Student: A phenylalanine juts from a strand of our target, a TfoX N-terminal domain-containing protein from Hyphomicrobiales.

The target reads: MDADGIREVFAEIMPVRVRRMFGGHGIYDGETMFALEAGGEIYLKVDTQTESHFVAVGAAPFTYSRNGEPFAMSYWRLPDEAFDDGEALRAWTALALAAARRVVRPVRRRASPVRARLP

The starting binder, a nanobody numbered sequentially along its chain, reads: QVQLVESGGGVVQPGRSLRLSCAASGFTLGLWNMGWYRQAPGKQRELVASIAAFSSSTYYADSVKGRFTISRDNSKNTMYLQMNSLKPEDTAVYYCAKAESIEDPNSADVWGQGTQVTVSS

Structure prediction before any mutation:
Amino acid sequence: MDADGIREVFAEIMPVRVRRMFGGHGIYDGETMFALEAGGEIYLKVDTQTESHFVAVGAAPFTYSRNGEPFAMSYWRLPDEAFDDGEALRAWTALALAAARRVVRPVRRRASPVRARLP
Amino acid sequence: QVQLVESGGGVVQPGRSLRLSCAASGFTLGLWNMGWYRQAPGKQRELVASIAAFSSSTYYADSVKGRFTISRDNSKNTMYLQMNSLKPEDTAVYYCAKAESIEDPNSADVWGQGTQVTVSS
Repeated sequence: MDADGIREVFAEIMPVRVRRMFGGHGIYDGETMFALEAGGEIYLKVDTQTESHFVAVGAAPFTYSRNGEPFAMSYWRLPDEAFDDGEALRAWTALALAAARRVVRPVRRRASPVRARLP
Repeated sequence: QVQLVESGGGVVQPGRSLRLSCAASGFTLGLWNMGWYRQAPGKQRELVASIAAFSSSTYYADSVKGRFTISRDNSKNTMYLQMNSLKPEDTAVYYCAKAESIEDPNSADVWGQGTQVTVSS
């Protein structure tokens, strides 16, 4: 799906900014990435507060391969109902925006802001 | 109220074993990429082991490969680190964390408070 196709998916509910990324596109509200596109599918940002909504409808996360191993991202497939129902699209997008805004600016927990590095 | 709580740390002699536990509340642990990290005095926090969401795929730092085993029990919403053949250089505070991405270590957003592991005679 190209950037114009992505903008058209969201057109009835909000303007989105689309940026190419490895394997697909990032989908933004301003500077906040709340969704991604890969392989013609759209995936919404999910966090621990919204996970139950996506589990309830059987949505699966986007996965990628690293060194032959599958890894999931915290972006879960937009339910098919959203493509034919603007109210559903709006509701799912609201969950994604809320999750994305929480993740981009995480609240410090008990531990200091220590950054872990992966190899 | 999302929370991770580590337990099972202690003081042990070299060559002995410990099992760390990480109990999650407020979210379903198996839906997320999870990792064990450690920080020794004067050093940066480092990834020790990780387990992927929805799969049995795991990663281990070279320094612990073959000695440590990460696992998950979804029925108890708990992740484990079995640490065998402990060495003095394994001495650290061990943390569990939920990560947004295995490839971005700055993406960890839920941390436990840590449990001390001390390996000494």

How do they meet?

Tutor: That target residue, Phe71, lies against binder Ala52 and Ile102, while CDR1 covers target Thr48 and Glu51. Structures and effects alike are computational: a prediction, not an assay, decides each verdict.

Student: Will the target be bound less tightly after p.Glu103Tyr in the binder?

Tutor: Yes, less tightly, the prediction says. This CDR3 glutamate rests against target Arg66, and the mutant cannot be placed reliably. Losing a negative charge beside arginine may be the cost.

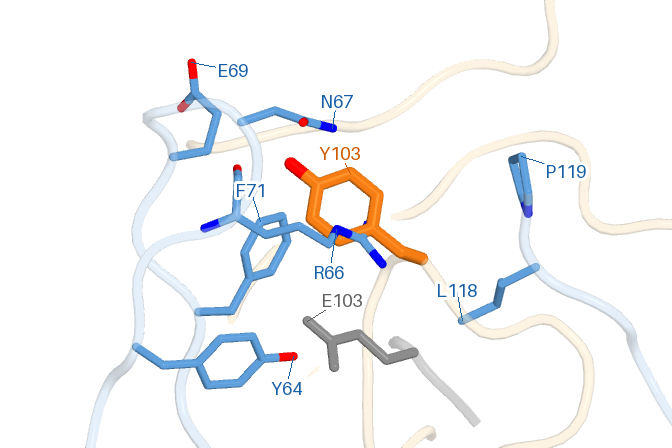
Binder p.Glu103Tyr overlaid on the parent pose, old side chain gray and new orange, with target residues including Arg66 and Phe71 in blue. Here and below, any dashes link polar atoms that lie close in one sampled model; the text follows the consensus of the predictions, so the two can differ.

Student: How would p.Asp109Tyr change engagement with the target?

Tutor: It weakens predicted engagement. Asp109 in CDR3 only grazes target Val103, which hardly explains why the mutant lacks a convincing pose.

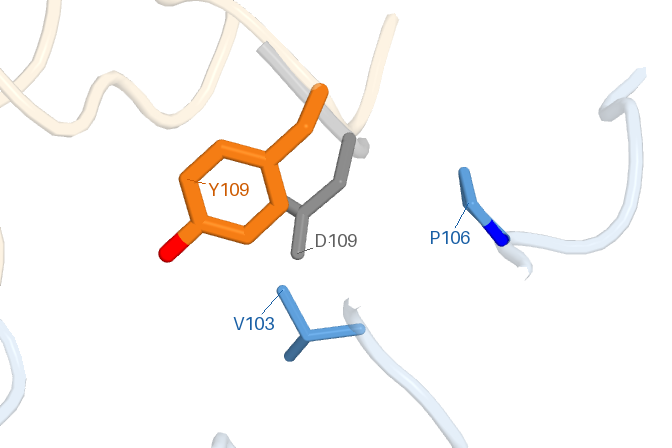
Binder p.Asp109Tyr overlaid on the parent pose, near target Val103 and Pro106.

Student: How would binding shift with p.Phe54Met and p.Tyr59Val?

Tutor: It is expected to weaken. In CDR2, Phe54 sits against target Pro61, Ala72 and Trp76, while Tyr59 has no steady partner. The mutant's placement is uncertain, and losing either ring could be responsible.

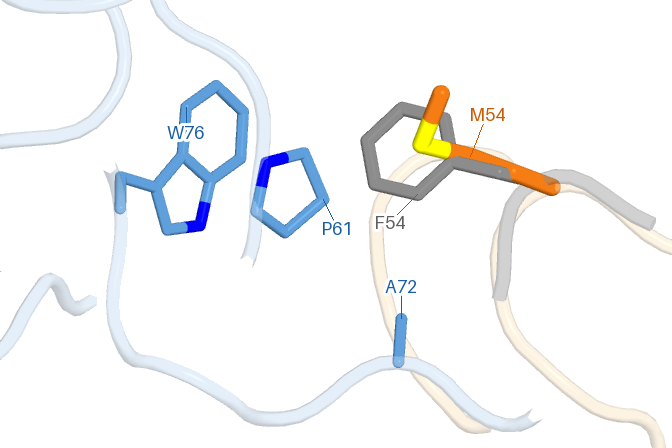
Binder p.Phe54Met with target Pro61, Ala72 and Trp76.

Student: What happens when the binder carries p.Ser101Arg and p.Glu103Pro?

Tutor: Predicted binding deteriorates, and no dependable pose emerges. Binder Ser101 has no regular contact to lose, but Glu103 meets target Arg66. A more positive CDR3 may repel that arginine, or proline may distort the loop.

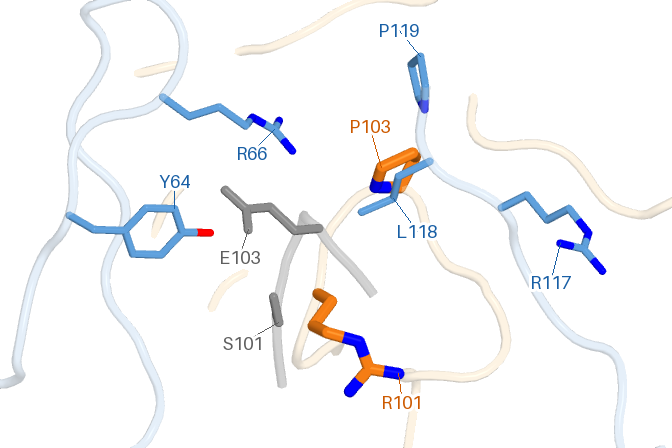
Binder p.Ser101Arg and p.Glu103Pro overlaid on the parent pose, near target Tyr64, Arg66 and Arg117.

Student: Is p.Ser101Phe beneficial, detrimental or neutral?

Tutor: Beneficial, as modelled, so this becomes the parent sequence. The new ring settles against target Tyr64 and the pose shifts. Binder Asn33 reaches target Phe71, while binder Glu100 trades its salt bridge with target Lys45 for a backbone hydrogen bond to Tyr64 and packing against Met73. The gains apparently outweigh the lost bridge.

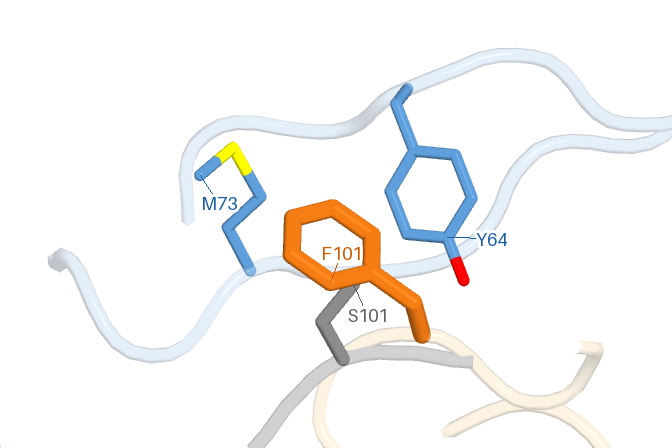
Binder p.Ser101Phe with target Tyr64 and Met73.

Student: Will the target be held less tightly after p.Phe27Leu and p.Phe101Ile?

Tutor: Yes, far less tightly by prediction, with no trustworthy pose. Phe27 in CDR1 covers target Thr48, and Phe101 in CDR3 covers target Tyr64. Smaller aliphatic side chains may not reach as far, though their effects cannot be separated here.

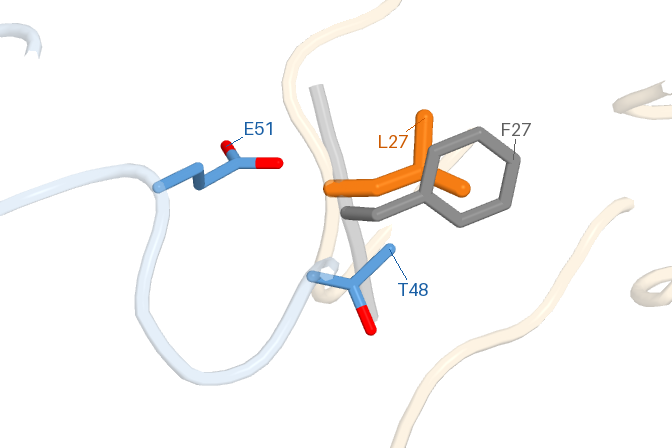
Binder p.Phe27Leu with target Thr48 and Glu51.

Student: How would p.Phe54Leu with p.Glu103Tyr change engagement?

Tutor: It greatly weakens modelled engagement. Binder Phe54 lies on target Pro61 and Trp76, and binder Glu103 now forms a salt bridge with target Arg66. With both that ring and that charge removed, the complex is poorly defined.

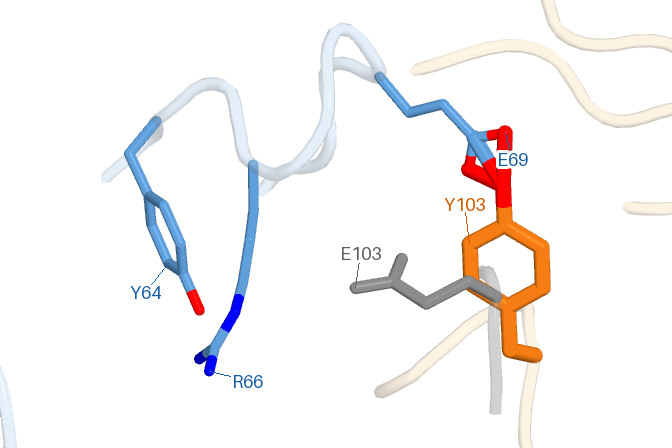
Binder p.Glu103Tyr with target Tyr64, Arg66 and Glu69.

Student: How would binding shift if the binder took on p.Ala52Trp?

Tutor: It is predicted to weaken sharply. This small CDR2 side chain sits against target Phe71, and tryptophan yields no credible pose. There is probably no room for an indole.

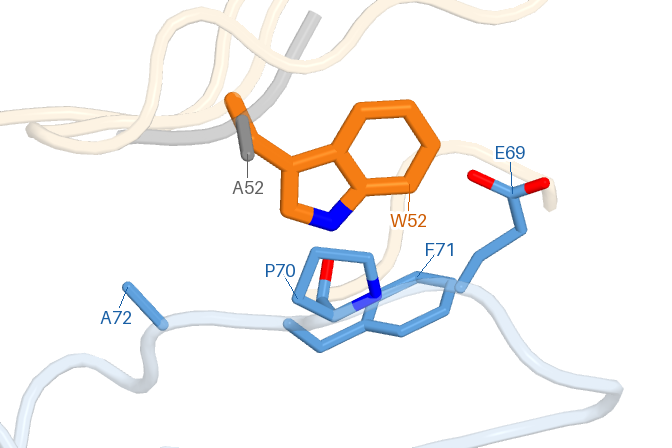
Binder p.Ala52Trp with target Pro70, Phe71 and Ala72.

Student: What happens with p.Leu31His and p.Phe101Ile?

Tutor: Computed binding deteriorates. Leu31 in CDR1 touches target Glu51, Val55 and Trp76; histidine keeps Trp76 and hydrogen-bonds to Glu51 but leaves Val55. Binder Ile101 loses the ring's contact with target Tyr64. The pose moves, costing hydrogen bonds from binder Thr28 and Glu100, plus Asn33's packing on target Phe71. The new bond seems insufficient compensation.

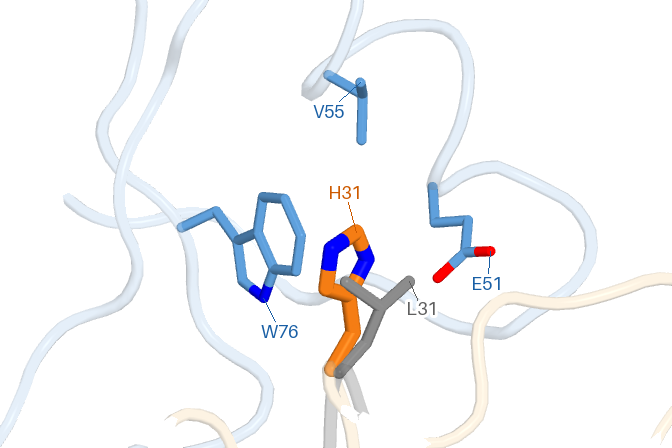
Binder p.Leu31His with target Glu51, Val55 and Trp76.

Student: Which label fits p.Ser56Gly with p.Asn106Asp?

Tutor: Beneficial in the prediction, and both join the parent sequence. Position 56 in CDR2 has no steady contact either way. In CDR3, Asp106 brushes target Arg115, where asparagine had no lasting partner, while binder Trp32 loses its packing against target Glu51. Charge attraction may help, but these contacts explain little.

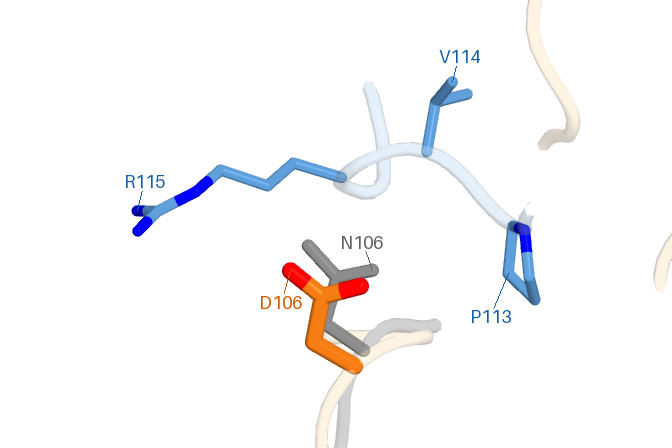
Binder p.Asn106Asp near target Val114 and Arg115, with the old binder overlaid on the new pose.

Student: Will the target be bound less tightly after p.Glu103Asp?

Tutor: No, about equally tightly, as computed, so the parent sequence keeps glutamate. The shorter acid loses packing against target Arg66 but retains the salt bridge, suggesting that charge matters more than length.

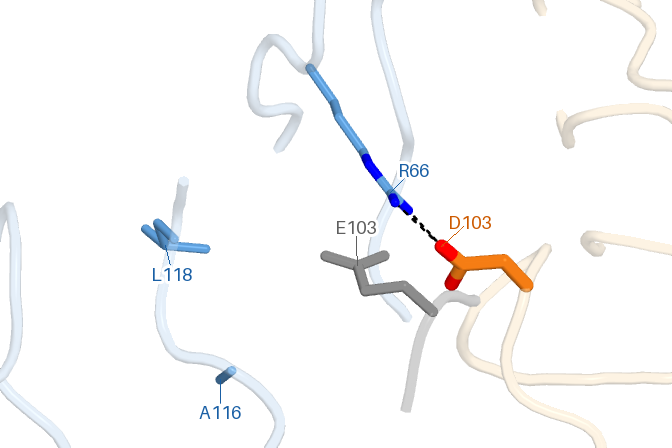
Binder p.Glu103Asp with target Arg66, Ala116 and Leu118.

Student: How would p.Glu103Tyr with p.Asp106Asn change engagement?

Tutor: It weakens predicted engagement. In a shifted pose, binder Tyr103 leans on target Arg66 without a salt bridge, and binder position 106 drifts from target Arg115 to skim Val107 and Arg109. Removing acids plausibly suits this basic surface poorly.

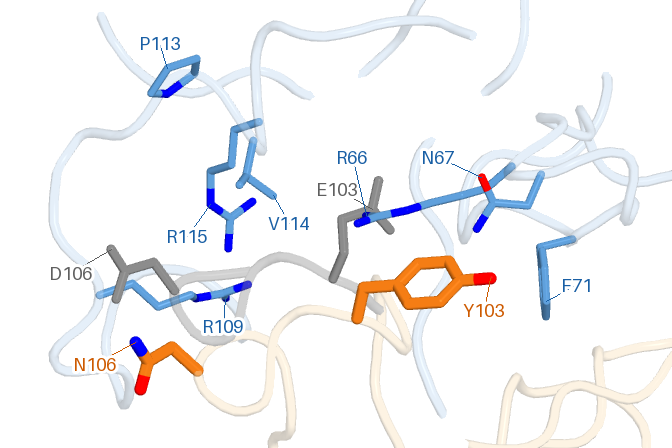
Binder p.Glu103Tyr and p.Asp106Asn with target Arg66, Arg109 and Arg115.

Student: How would binding shift with p.Ala52Gly and p.Ala53Gly?

Tutor: It is expected to strengthen greatly, and both enter the parent sequence. These positions only graze the target, before and after. But the pose shifts: binder Ser55 and Ser57 gain hydrogen bonds to the backbone of target Pro70, and Ser57 nestles against target Phe71. Less bulk or more backbone freedom may let CDR2 fit the strand, though neither glycine can be credited alone.

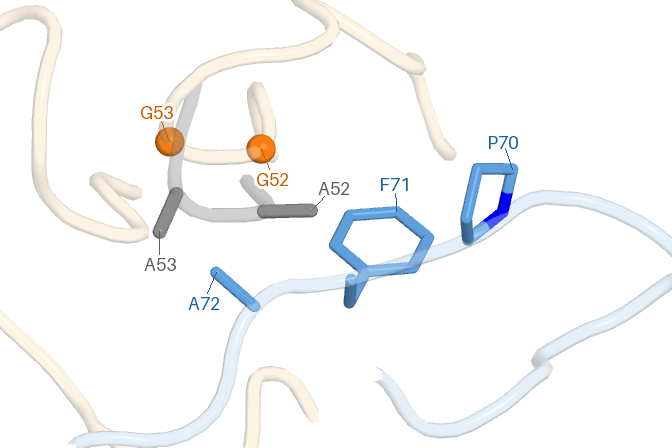
Binder p.Ala52Gly and p.Ala53Gly with target Pro70, Phe71 and Ala72.

Student: What happens with p.Ser50Leu and p.Asp104Met?

Tutor: Modelled binding deteriorates. Ser50 in CDR2 brushes target Phe71, and Asp104 in CDR3 forms a salt bridge with target Arg117; neither replacement holds a contact. Binder Ile102 gains packing on target Tyr64, but binder Asn33 and Glu100 lose contacts. The missing charge pair may contribute.

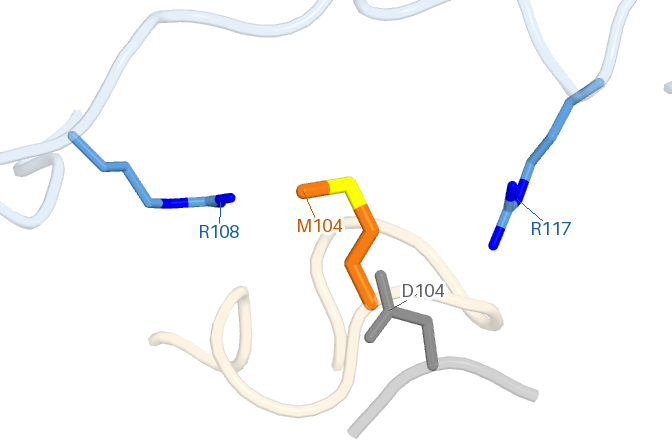
Binder p.Asp104Met with target Arg108 and Arg117.

Student: Choose a label for p.Thr28Asn with p.Asn33Phe.

Tutor: Strongly detrimental by prediction, with no reliable pose. In CDR1, Thr28 hydrogen-bonds to target Glu51, while Asn33 touches target Phe71 and bonds to the backbone of target Ala72. A phenyl ring cannot make that bond, although either substitution could be at fault.

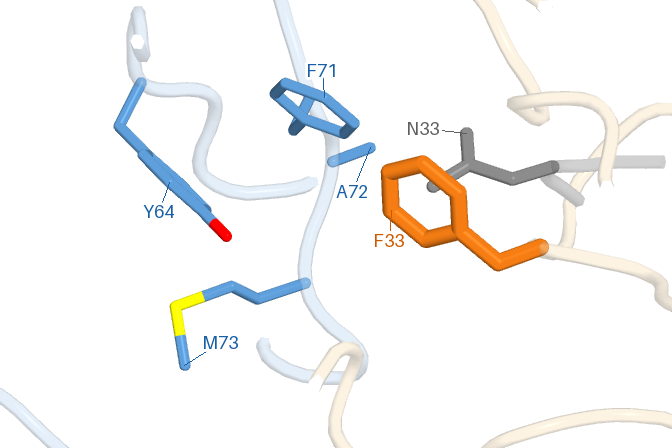
Binder p.Asn33Phe with target Phe71, Ala72 and Met73.

Student: Will the target be bound less tightly after p.Asn33Phe and p.Tyr59Asp?

Tutor: Yes, predicted binding is far looser, and the placement is doubtful. Binder Tyr59 now hydrogen-bonds to target Arg66 and lies along it and Asn67. Aspartate offers a complementary charge but less reach, and losing binder Asn33's bond to the target backbone could itself account for the result.

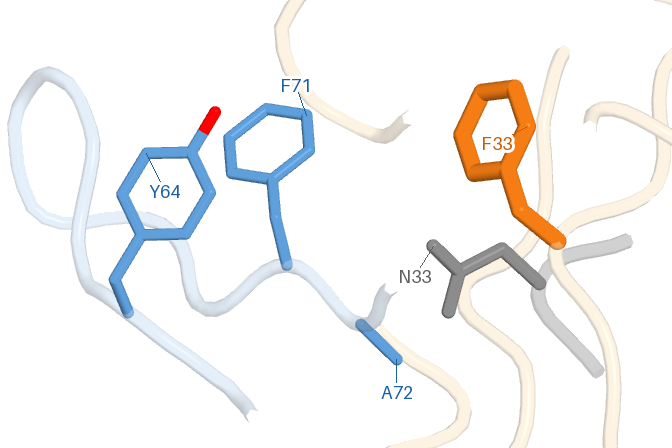
Binder p.Asn33Phe with target Tyr64, Phe71 and Ala72.

Student: How would p.Trp32Leu change engagement?

Tutor: It greatly weakens computed engagement, leaving no settled pose. This CDR1 tryptophan spans target Val46, Asp47, Thr48, Ser74 and Trp76 and hydrogen-bonds to Glu51. Leucine lacks both its breadth and its side-chain donor, which probably explains the drop.

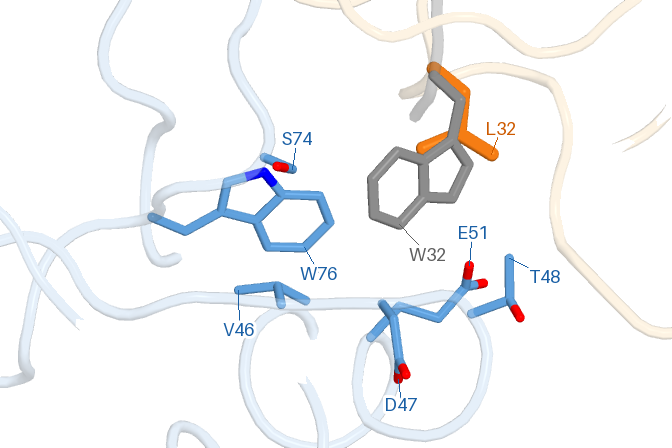
Binder p.Trp32Leu overlaid on the parent pose, near target Thr48, Glu51 and Trp76.

Student: Which design is best overall?

Tutor: The one carrying p.Ala52Gly, p.Ala53Gly, p.Ser56Gly, p.Ser101Phe and p.Asn106Asp, predicted to bind far better than the start: QVQLVESGGGVVQPGRSLRLSCAASGFTLGLWNMGWYRQAPGKQRELVASIGGFSGSTYYADSVKGRFTISRDNSKNTMYLQMNSLKPEDTAVYYCAKAEFIEDPDSADVWGQGTQVTVSS

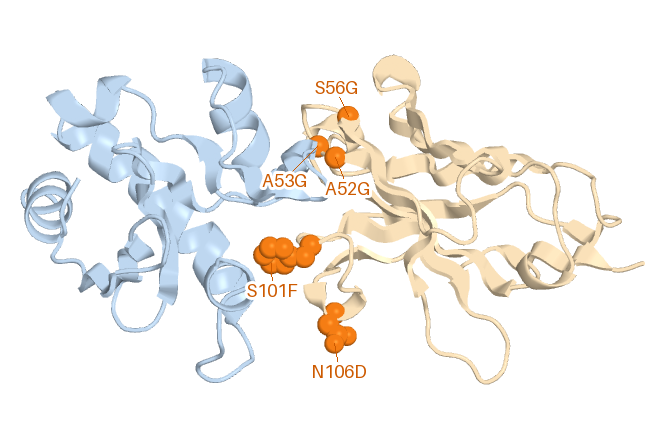
The whole final complex, target pale blue and binder pale orange, with side chains that differ from the start as orange spheres.

Student: What does this target want from a binder?

Tutor: The predictions favor aromatic side chains at binder Trp32, over the target patch around Thr48, and at Phe101, against target Tyr64. Evidence for keeping binder Phe27, Leu31, Phe54 and Tyr59, and the hydrogen-bonding Thr28 and Asn33, comes only from paired substitutions.

They also favor glycines at binder positions 52 and 53, with nearby serines bonding to the target backbone, and an acidic CDR3: either acid at 103 for target Arg66, and probably aspartate at 104 for target Arg117. They disfavor bulk at binder position 52 beside target Phe71, shrinking the contacting aromatics, and stripping negative charge from CDR3.